# Designing a nanobody against the toxin RelE

The target is the addiction module toxin RelE from the Parcubacteria group.

Target sequence: MYIIKESKKFRKSTRKYLRSGRIERENIESIVRILAIGGKLESKHKDHELKGRLQGVRECHMESDLLLLYQMDEENRTLLLINIGSHSELFK

Starting nanobody, numbered sequentially along the chain: QVQLQESGGGLVQAGGSLRLSCTTSGLTSSNYDLSWFRQAPGEEREFVGAIRWRSGRTDYADSVKGRFTISRDNAKNTFYLQMNSLKTEDTAVYYCAAMTLSPSFFSGSKVYWGQGTQVTVSS

Co-folded model of the target and the binder:
């Protein structure tokens, strides 16, 4: 069993993009259901681990050129949803 | 307490069909996903398809679109995965999983899954 948690940044960004219609809740849900069981995302999502000071954080591509940042805590069986945004918003 | 049990797996020849069942208990909320996943030896778990409990909307992985269909029998608390035109690459242990959904966001959502049922497709 996995537990899902979200950061305050994730909530704020998600609310923004849902209101604008750039994403739909089901777009996020489809990715989250796969991650929450430790499953492999399809190659189109380009899921990979980040390096440097963000080591341990993973990134995958969503629709509309948005990225999802997340982290898996295998010890506590927790999926942490960190943020959603464009590359420029998330990294500078 | 949520419990999921898969059944209906077995040996089938390529081109054949098989129907898997997922019997649920403890899912009294009307807001959840029921998903099918599979895992072959030495590989990562692969998403197969999902159905929204309330709306009945379905979603499938590209590798199974047009061949697999998810359905539901509310009276039996059972979900089905109908697998047609089976290929040897469909050989795997198949799991059903349920993700509870919040109306607002994901925090506190939980994911439950069963023990799986083996499907073997021979050529």
């Amino acid at each position: 069993m996995y537990i899902i948690k979200e950061s305050k940044k994730f909530r704020k960004s998600t609310r923004k993009y849902l209101r604008s219609g750039r994403i739909e809740r089901e777009n996020i849900e489809s990715i989250v259901r796969i991650l929450a069981i430790g499953g492999k995302l399809e190659s189109k999502h380009k899921d990979h681990e980040l390096k440097g000071r963000l080591q341990g954080v993973r990134e995958c591509h969503m629709e509309s050129d948005l990225l999802l940042l997340y982290q898996m805590d295998e010890e506590n069986r927790t999926l942490l949803l960190i943020n959603i945004g464009s590359h420029s918003e998330l990294f500078k | 307490q949520v419990q999921l049990q898969e059944s209906g797996g077995g040996l089938v020849q390529a081109g054949g069909s098989l129907r898997l069942s997922c019997t649920t208990s403890g899912l009294t909320s009307s807001n959840y996903d029921l998903s099918w996943f599979r895992q072959a030896p030495g590989e990562e778990r692969e998403f197969v398809g999902a159905i929204r409990w309330r709306s009945g909307r379905t979603d499938y992985a590209d590798s199974v679109k047009g061949r697999f269909t998810i359905s539901r029998d509310n009276a039996k608390n059972t979900f089905y995965l109908q697998m047609n035109s089976l290929k040897t690459e469909d050989t795997a242990v198949y799991y059903c999983a349920a993700m509870t959904l919040s109306p607002s966001f994901f925090s506190g959502s939980k994911v439950y899954w069963g023990q799986g049922t083996q499907v073997t497709v021979s050529s």

All structures and binding effects here are computed rather than measured, so they may be mistaken.

## Trial 1: G108L

Swapping glycine for leucine at position 108, in the nanobody's CDR3 loop, is predicted to be severely damaging. In the starting design, G108 forms a backbone-to-backbone hydrogen bond with I4, on a strand of the target. With leucine, the model finds no convincing way to dock the nanobody. Glycine may be needed for its small size or its unusual backbone freedom. The starting design remains the running best.

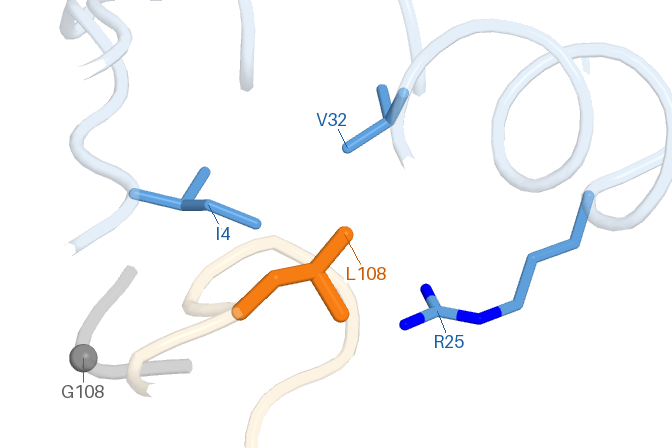
G108L is laid onto the earlier pose, with the old residue in gray, the new one in orange and target I4, R25 and V32 in blue. Here and below, any dashes link polar atoms that lie close in one sampled model; the text follows the consensus of the predictions, so the two can differ.

## Trial 2: R52G, M99R and S109E

Combining R52G in CDR2 with M99R and S109E in CDR3 is predicted to be very damaging, and the set is dropped. In the running best, R52 forms salt bridges with target E26 and E29, M99 rests against target R33, and S109 pairs its backbone with target I4.

The variant has no reliable pose. Glycine cannot keep those salt bridges, and an arginine at 99 could repel target R33, but no single swap can be blamed.

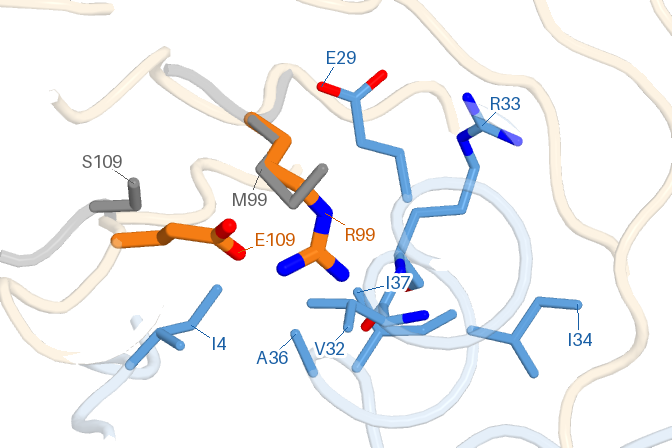
M99R and S109E are overlaid on the earlier pose near target I4, E29, V32 and R33.

## Trial 3: D33E, G108D and V111R

This trial joins D33E in CDR1 to G108D and V111R in CDR3, a combination predicted to be highly damaging. Beforehand, nanobody D33 makes a salt bridge with target R33, while G108 and V111 bond to the target's backbone at I4 and Y2. V111 also leans on target A36.

The variant cannot be placed with confidence and is discarded. Larger, charged side chains may disrupt the strand pairing, and losing G108 could be enough by itself.

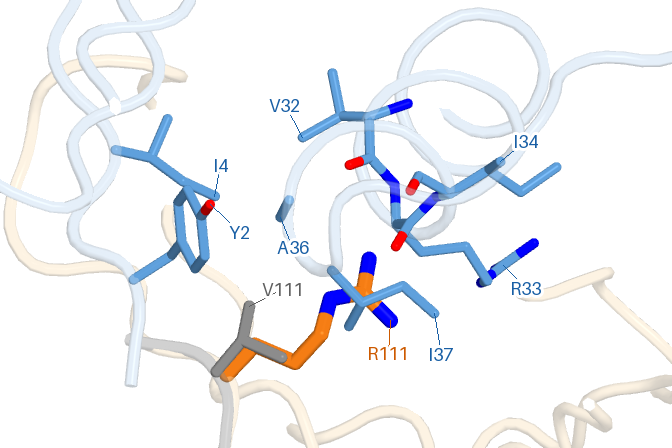
V111R is shown on the earlier pose among target Y2, I4, A36 and I37.

## Trial 4: R57K, M99D and F105Y

Together, R57K in CDR2 and M99D and F105Y in CDR3 are predicted to be severely damaging, so none is kept. R57 normally forms a salt bridge with target E26, M99 touches target R33, and F105 nestles among target E6, R11, T14 and R15.

No dependable complex emerges to explain the loss. Trading a greasy methionine for a short, charged aspartate is the sharpest chemical change, though the other swaps may matter too.

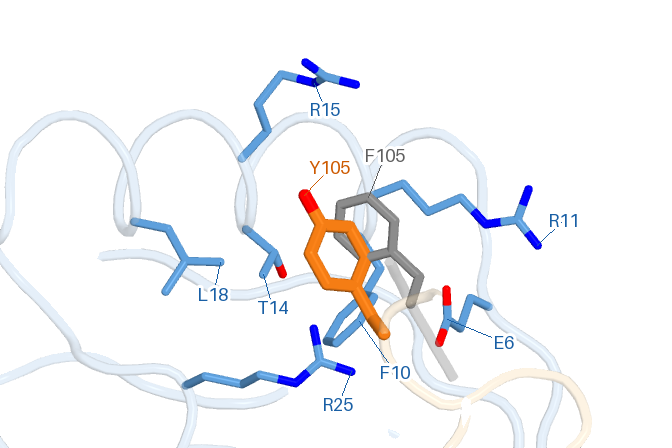
F105Y appears beside target E6, R11, T14 and R15.

## Trial 5: Y112F

Y112F, in CDR3, is predicted to be tolerated, with no clear gain or loss. Either ring lies against target M1, which suggests that the tyrosine hydroxyl adds little. Elsewhere, nanobody D59 loses its salt bridge to target R33. The running best keeps its tyrosine.

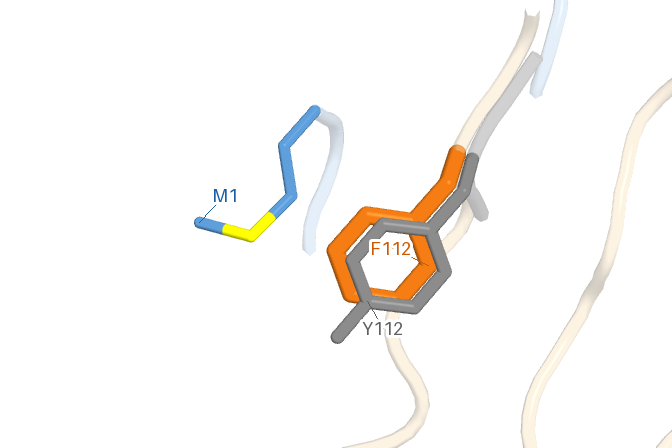
Y112F is shown next to target M1.

## Trial 6: R52W

The CDR2 swap R52W is predicted to be damaging and is set aside. Arginine pairs with target E26 and E29, despite sitting near the like-charged target R33. Tryptophan instead hydrogen-bonds to target E26 and presses against it and R33.

Nanobody R54 picks up a salt bridge to target E29 but also approaches the positive target R25, while nanobody F47 and D59 lose their hold on target R33. The bulky ring probably returns less than it displaces.

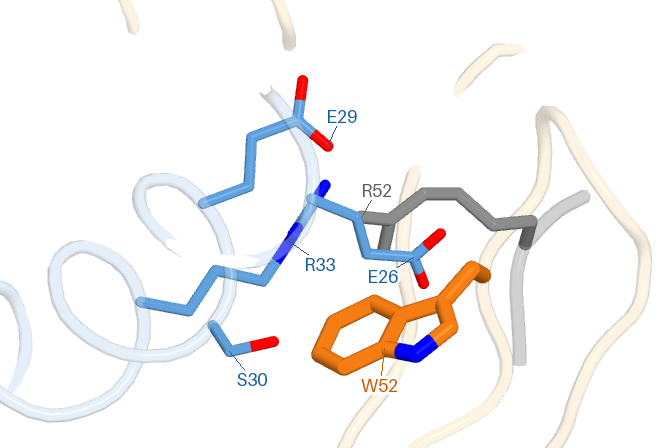
R52W is drawn with target E26, E29, S30 and R33.

## Trial 7: L101R, S104T and G108P

Changing CDR3 with L101R, S104T and G108P is predicted to be very damaging. In the running best, L101 only grazes target E29, the backbone of S104 bonds to target R25, and G108 pairs with target I4.

The variant has no trustworthy pose and goes no further. Proline is a plausible culprit, since it is rigid and lacks the backbone NH used in strand pairing, but its effect is not isolated.

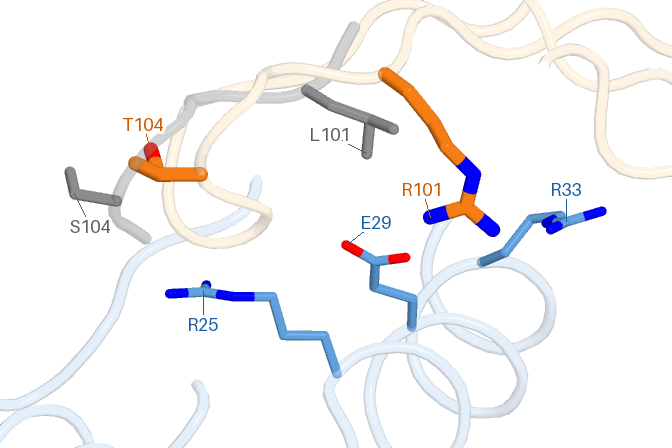
L101R and S104T are shown with target R25, E29 and R33.

## Trial 8: R52Y

R52Y is predicted to be tolerated, leaving the design about level with the running best. Tyrosine gives up arginine's salt bridges, lies against target E26 and R33, and hydrogen-bonds to the latter. Nanobody S55 gains a hydrogen bond to target E26.

Meanwhile, nanobody F47 and D59 lose contact with target R33, and V111 loses its bond to target Y2. The gains and losses appear to cancel, and R52 stays.

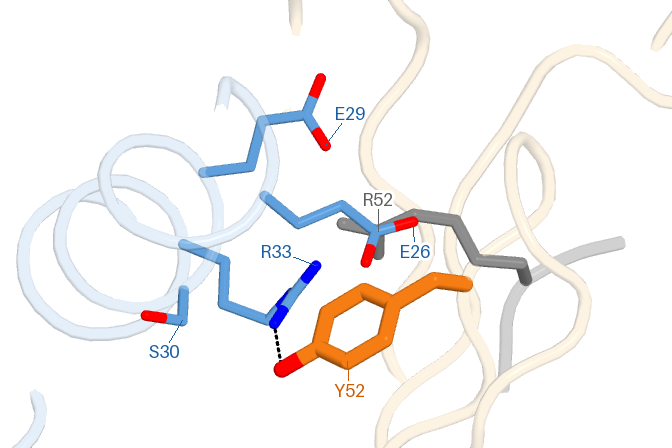
R52Y appears alongside target E26, E29, S30 and R33.

## Trial 9: S102Y

The CDR3 swap S102Y is predicted to be tolerated but brings no benefit. Serine merely brushes target R25. With tyrosine, the backbone at 102 hydrogen-bonds to that arginine, while nanobody S104 loses its equivalent bond. In effect the contact moves along the loop, and the swap is not adopted.

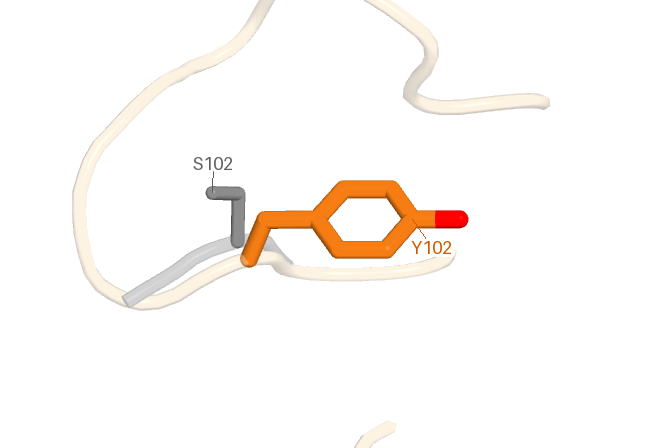
S102Y is shown with no target residue close enough to draw.

## Trial 10: S107D

S107D, in CDR3, is predicted to be advantageous and gives a new running best. Aspartate keeps serine's hydrogen bonds and packing with target E6, although it brings like charges together. Nearby, nanobody F105 shifts its contact from target E6 to R25, and framework F47 slips off target R33.

These contacts do not clearly explain the gain. Aspartate may steady the loop's turn or suit the arginine-rich target surface nearby.

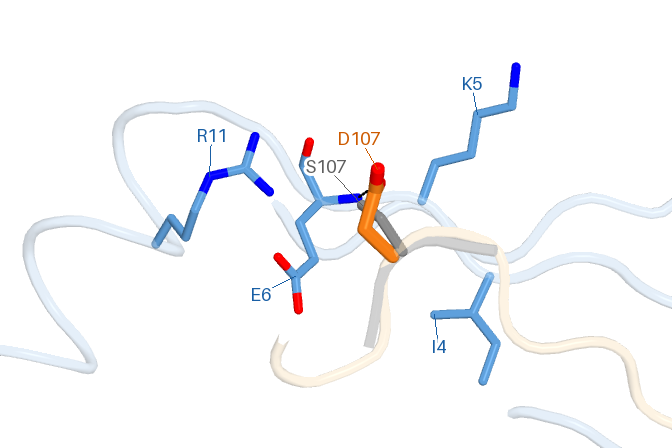
S107D is drawn near target I4, K5, E6 and R11.

## Trial 11: K110R

Added to the design carrying D107, K110R is predicted to be tolerated, with little change. Both long, positive side chains rest on target M1 without forming a salt bridge, so they seem interchangeable at this CDR3 position. Nanobody W113 loses contact with target I37, and the running best stands.

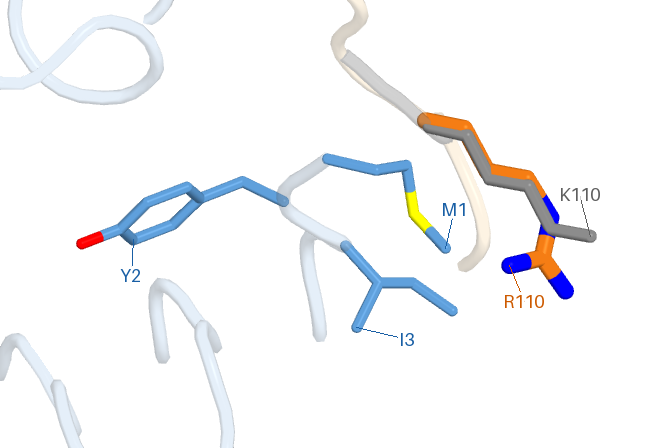
K110R sits beside target M1, Y2 and I3.

## Trial 12: S104E

Placing glutamate in CDR3 through S104E is predicted to be advantageous. In the running best, S104 has only glancing contact with target E6 and R25. Glutamate reaches target R15 to form a salt bridge, and its backbone hydrogen-bonds to target R25.

A longer, negative side chain likely suits this positive face of the target's helix. E104 joins D107 in the running best.

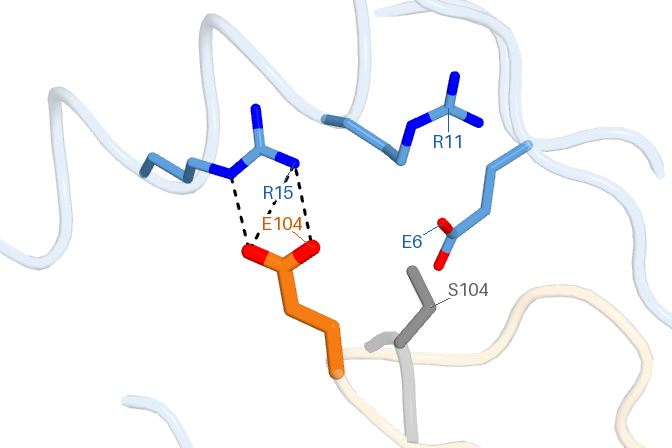
S104E is shown with target E6, R11 and R15.

## Trial 13: L101Y

L101Y, also in CDR3, is predicted to be severely damaging and is left behind. Leucine has no lasting contact with the target, whereas tyrosine leans on target E29. Nanobody F106 also gains packing against target E6.

Added contacts do not account for such a large loss. Perhaps leucine supports the loop's shape in a way that tyrosine cannot.

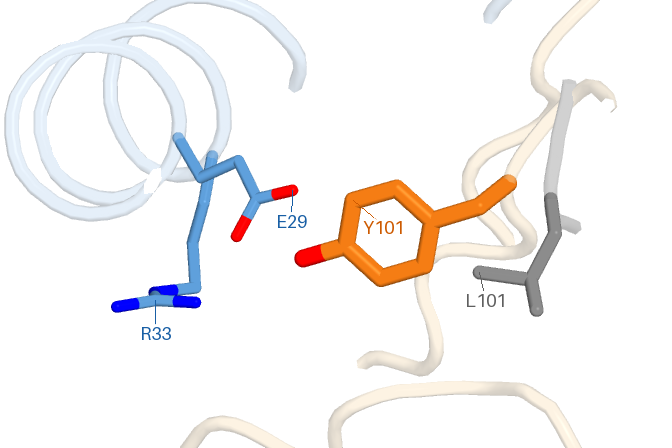
L101Y appears near target E29 and R33.

## Trial 14: D33T, L101Y and F106W

The combination of D33T, L101Y and F106W is predicted to be highly damaging. Nanobody positions 33 and 101, neither steadily engaged in the running best, now both hydrogen-bond to target E29. W106 occupies much the same pocket as F106, against target I4, F10, I28, E29 and V32, trading target L81 for R25.

Among other shifts, nanobody D107 gains a salt bridge to target R11, while R57 loses its bridge to target E26. L101Y could explain the result, given how it fares alone, so the other swaps are hard to judge. The running best is unchanged.

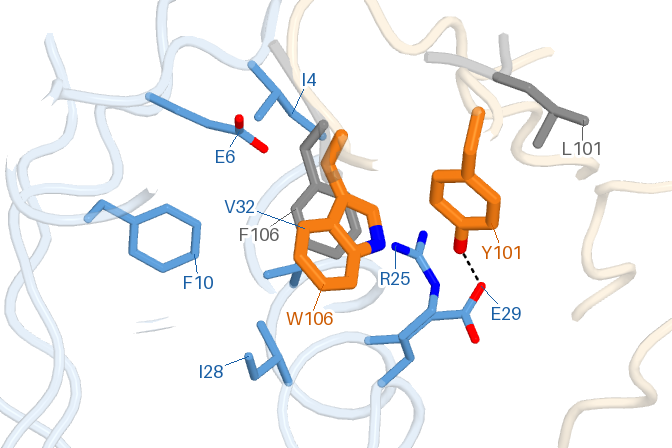
F106W and L101Y are drawn with target I4, F10, R25, I28, E29 and V32.

## Trial 15: F105M

Replacing a CDR3 ring with a flexible chain, F105M, is predicted to be damaging. Phenylalanine spreads across target E6, R11, T14, R15 and L18. Methionine retains target T14 and L18 but turns toward R25 and I28, and nanobody E104 loses its backbone bond to target R25. A broad, flat ring seems to cover this surface better, and F105 stays.

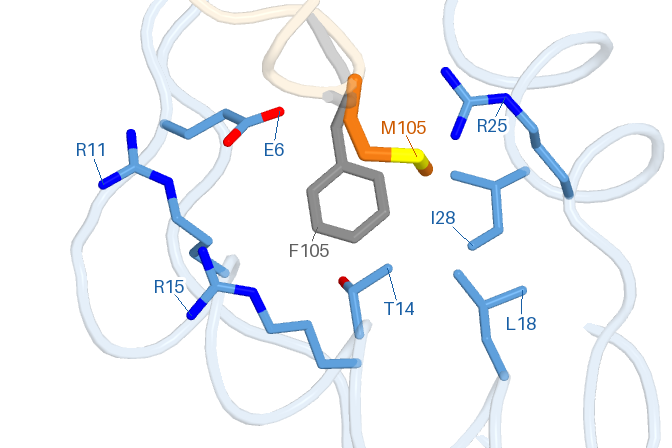
F105M lies among target R11, T14, R15, L18, R25 and I28.

## Trial 16: S109W

S109W is predicted to be very damaging and is not carried forward. Serine pairs its backbone with target I4. Tryptophan presses against target I4, E29 and V32, but that backbone bond disappears. Further along, nanobody V111 loses its backbone bond to target Y2, and W113 loses its packing there. The large ring appears to pry CDR3 away from the target's strand.

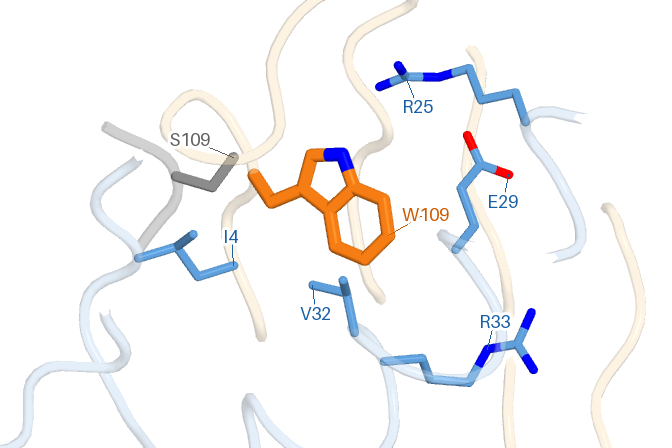
S109W is shown with target I4, E29 and V32.

## Trial 17: F106W, K110R and Y112F

Making F106W, K110R and Y112F together is predicted to be advantageous, and all three enter the running best. W106 keeps the backbone bond to target E6 and fills the largely hydrophobic pocket, again exchanging target L81 for R25. R110 and F112 rest on target M1, as their predecessors do. Nanobody F105 gains a backbone bond to target R25, while D33 comes near the like-charged target E29.

A fuller pocket is a tempting explanation, since K110R and Y112F each change little on earlier designs. However, F106W is never tested alone, so the credit belongs to the combination.

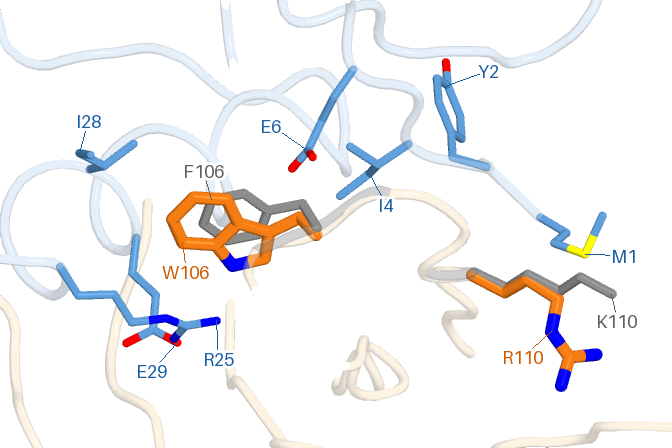
F106W and K110R appear with target M1, I4, E6, R25 and I28.

## The design with S104E, F106W, S107D, K110R and Y112F

The overall best carries these five swaps, all in CDR3. Together they are predicted to be strongly advantageous over the start, and the interface is modelled with confidence.

Final sequence: QVQLQESGGGLVQAGGSLRLSCTTSGLTSSNYDLSWFRQAPGEEREFVGAIRWRSGRTDYADSVKGRFTISRDNAKNTFYLQMNSLKTEDTAVYYCAAMTLSPEFWDGSRVFWGQGTQVTVSS

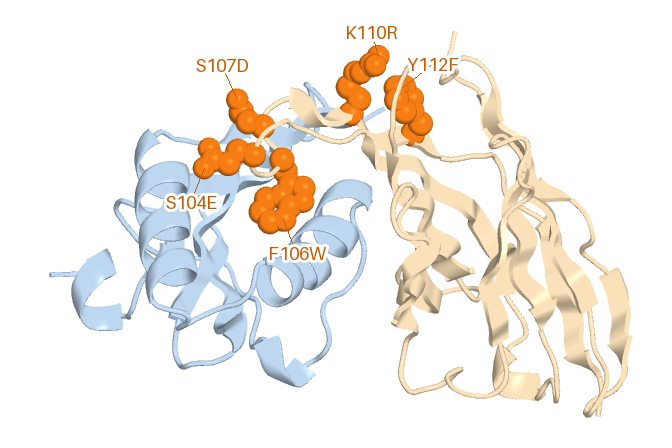
The whole final complex shows the target in pale blue and the nanobody in pale orange, with the changed side chains as orange spheres.

## What this target wants from a binder

The predictions favor a CDR3 that runs alongside the target's first strand, with nanobody G108, S109 and V111 bonding to the backbone of target I4 and Y2. Glycine at 108 and a small residue at 109 look safest, since every variant that alters this trio fares much worse.

Just before that stretch, they favor glutamate at 104 facing target R11 and R15, phenylalanine at 105 across the helix, a large aromatic at 106 in the hydrophobic pocket, and aspartate at 107. Positions 110 and 112, over target M1, accept conservative swaps.

Outside CDR3, nanobody R52 and R57 meet the acidic patch around target E26, and D59 pairs with target R33. Tyrosine is tolerated at 52, while tryptophan is disfavored. Framework F37, R45, F47 and W113 cover the region around target I34 and I37, though no trial varies them.

The predictions argue against tyrosine at 101, methionine at 105 and bulk along the paired strand. Charge at 99 is also suspect, although it is only tried in combinations. Extra contacts alone are a poor guide here, and preserving the backbone pairing appears to matter more.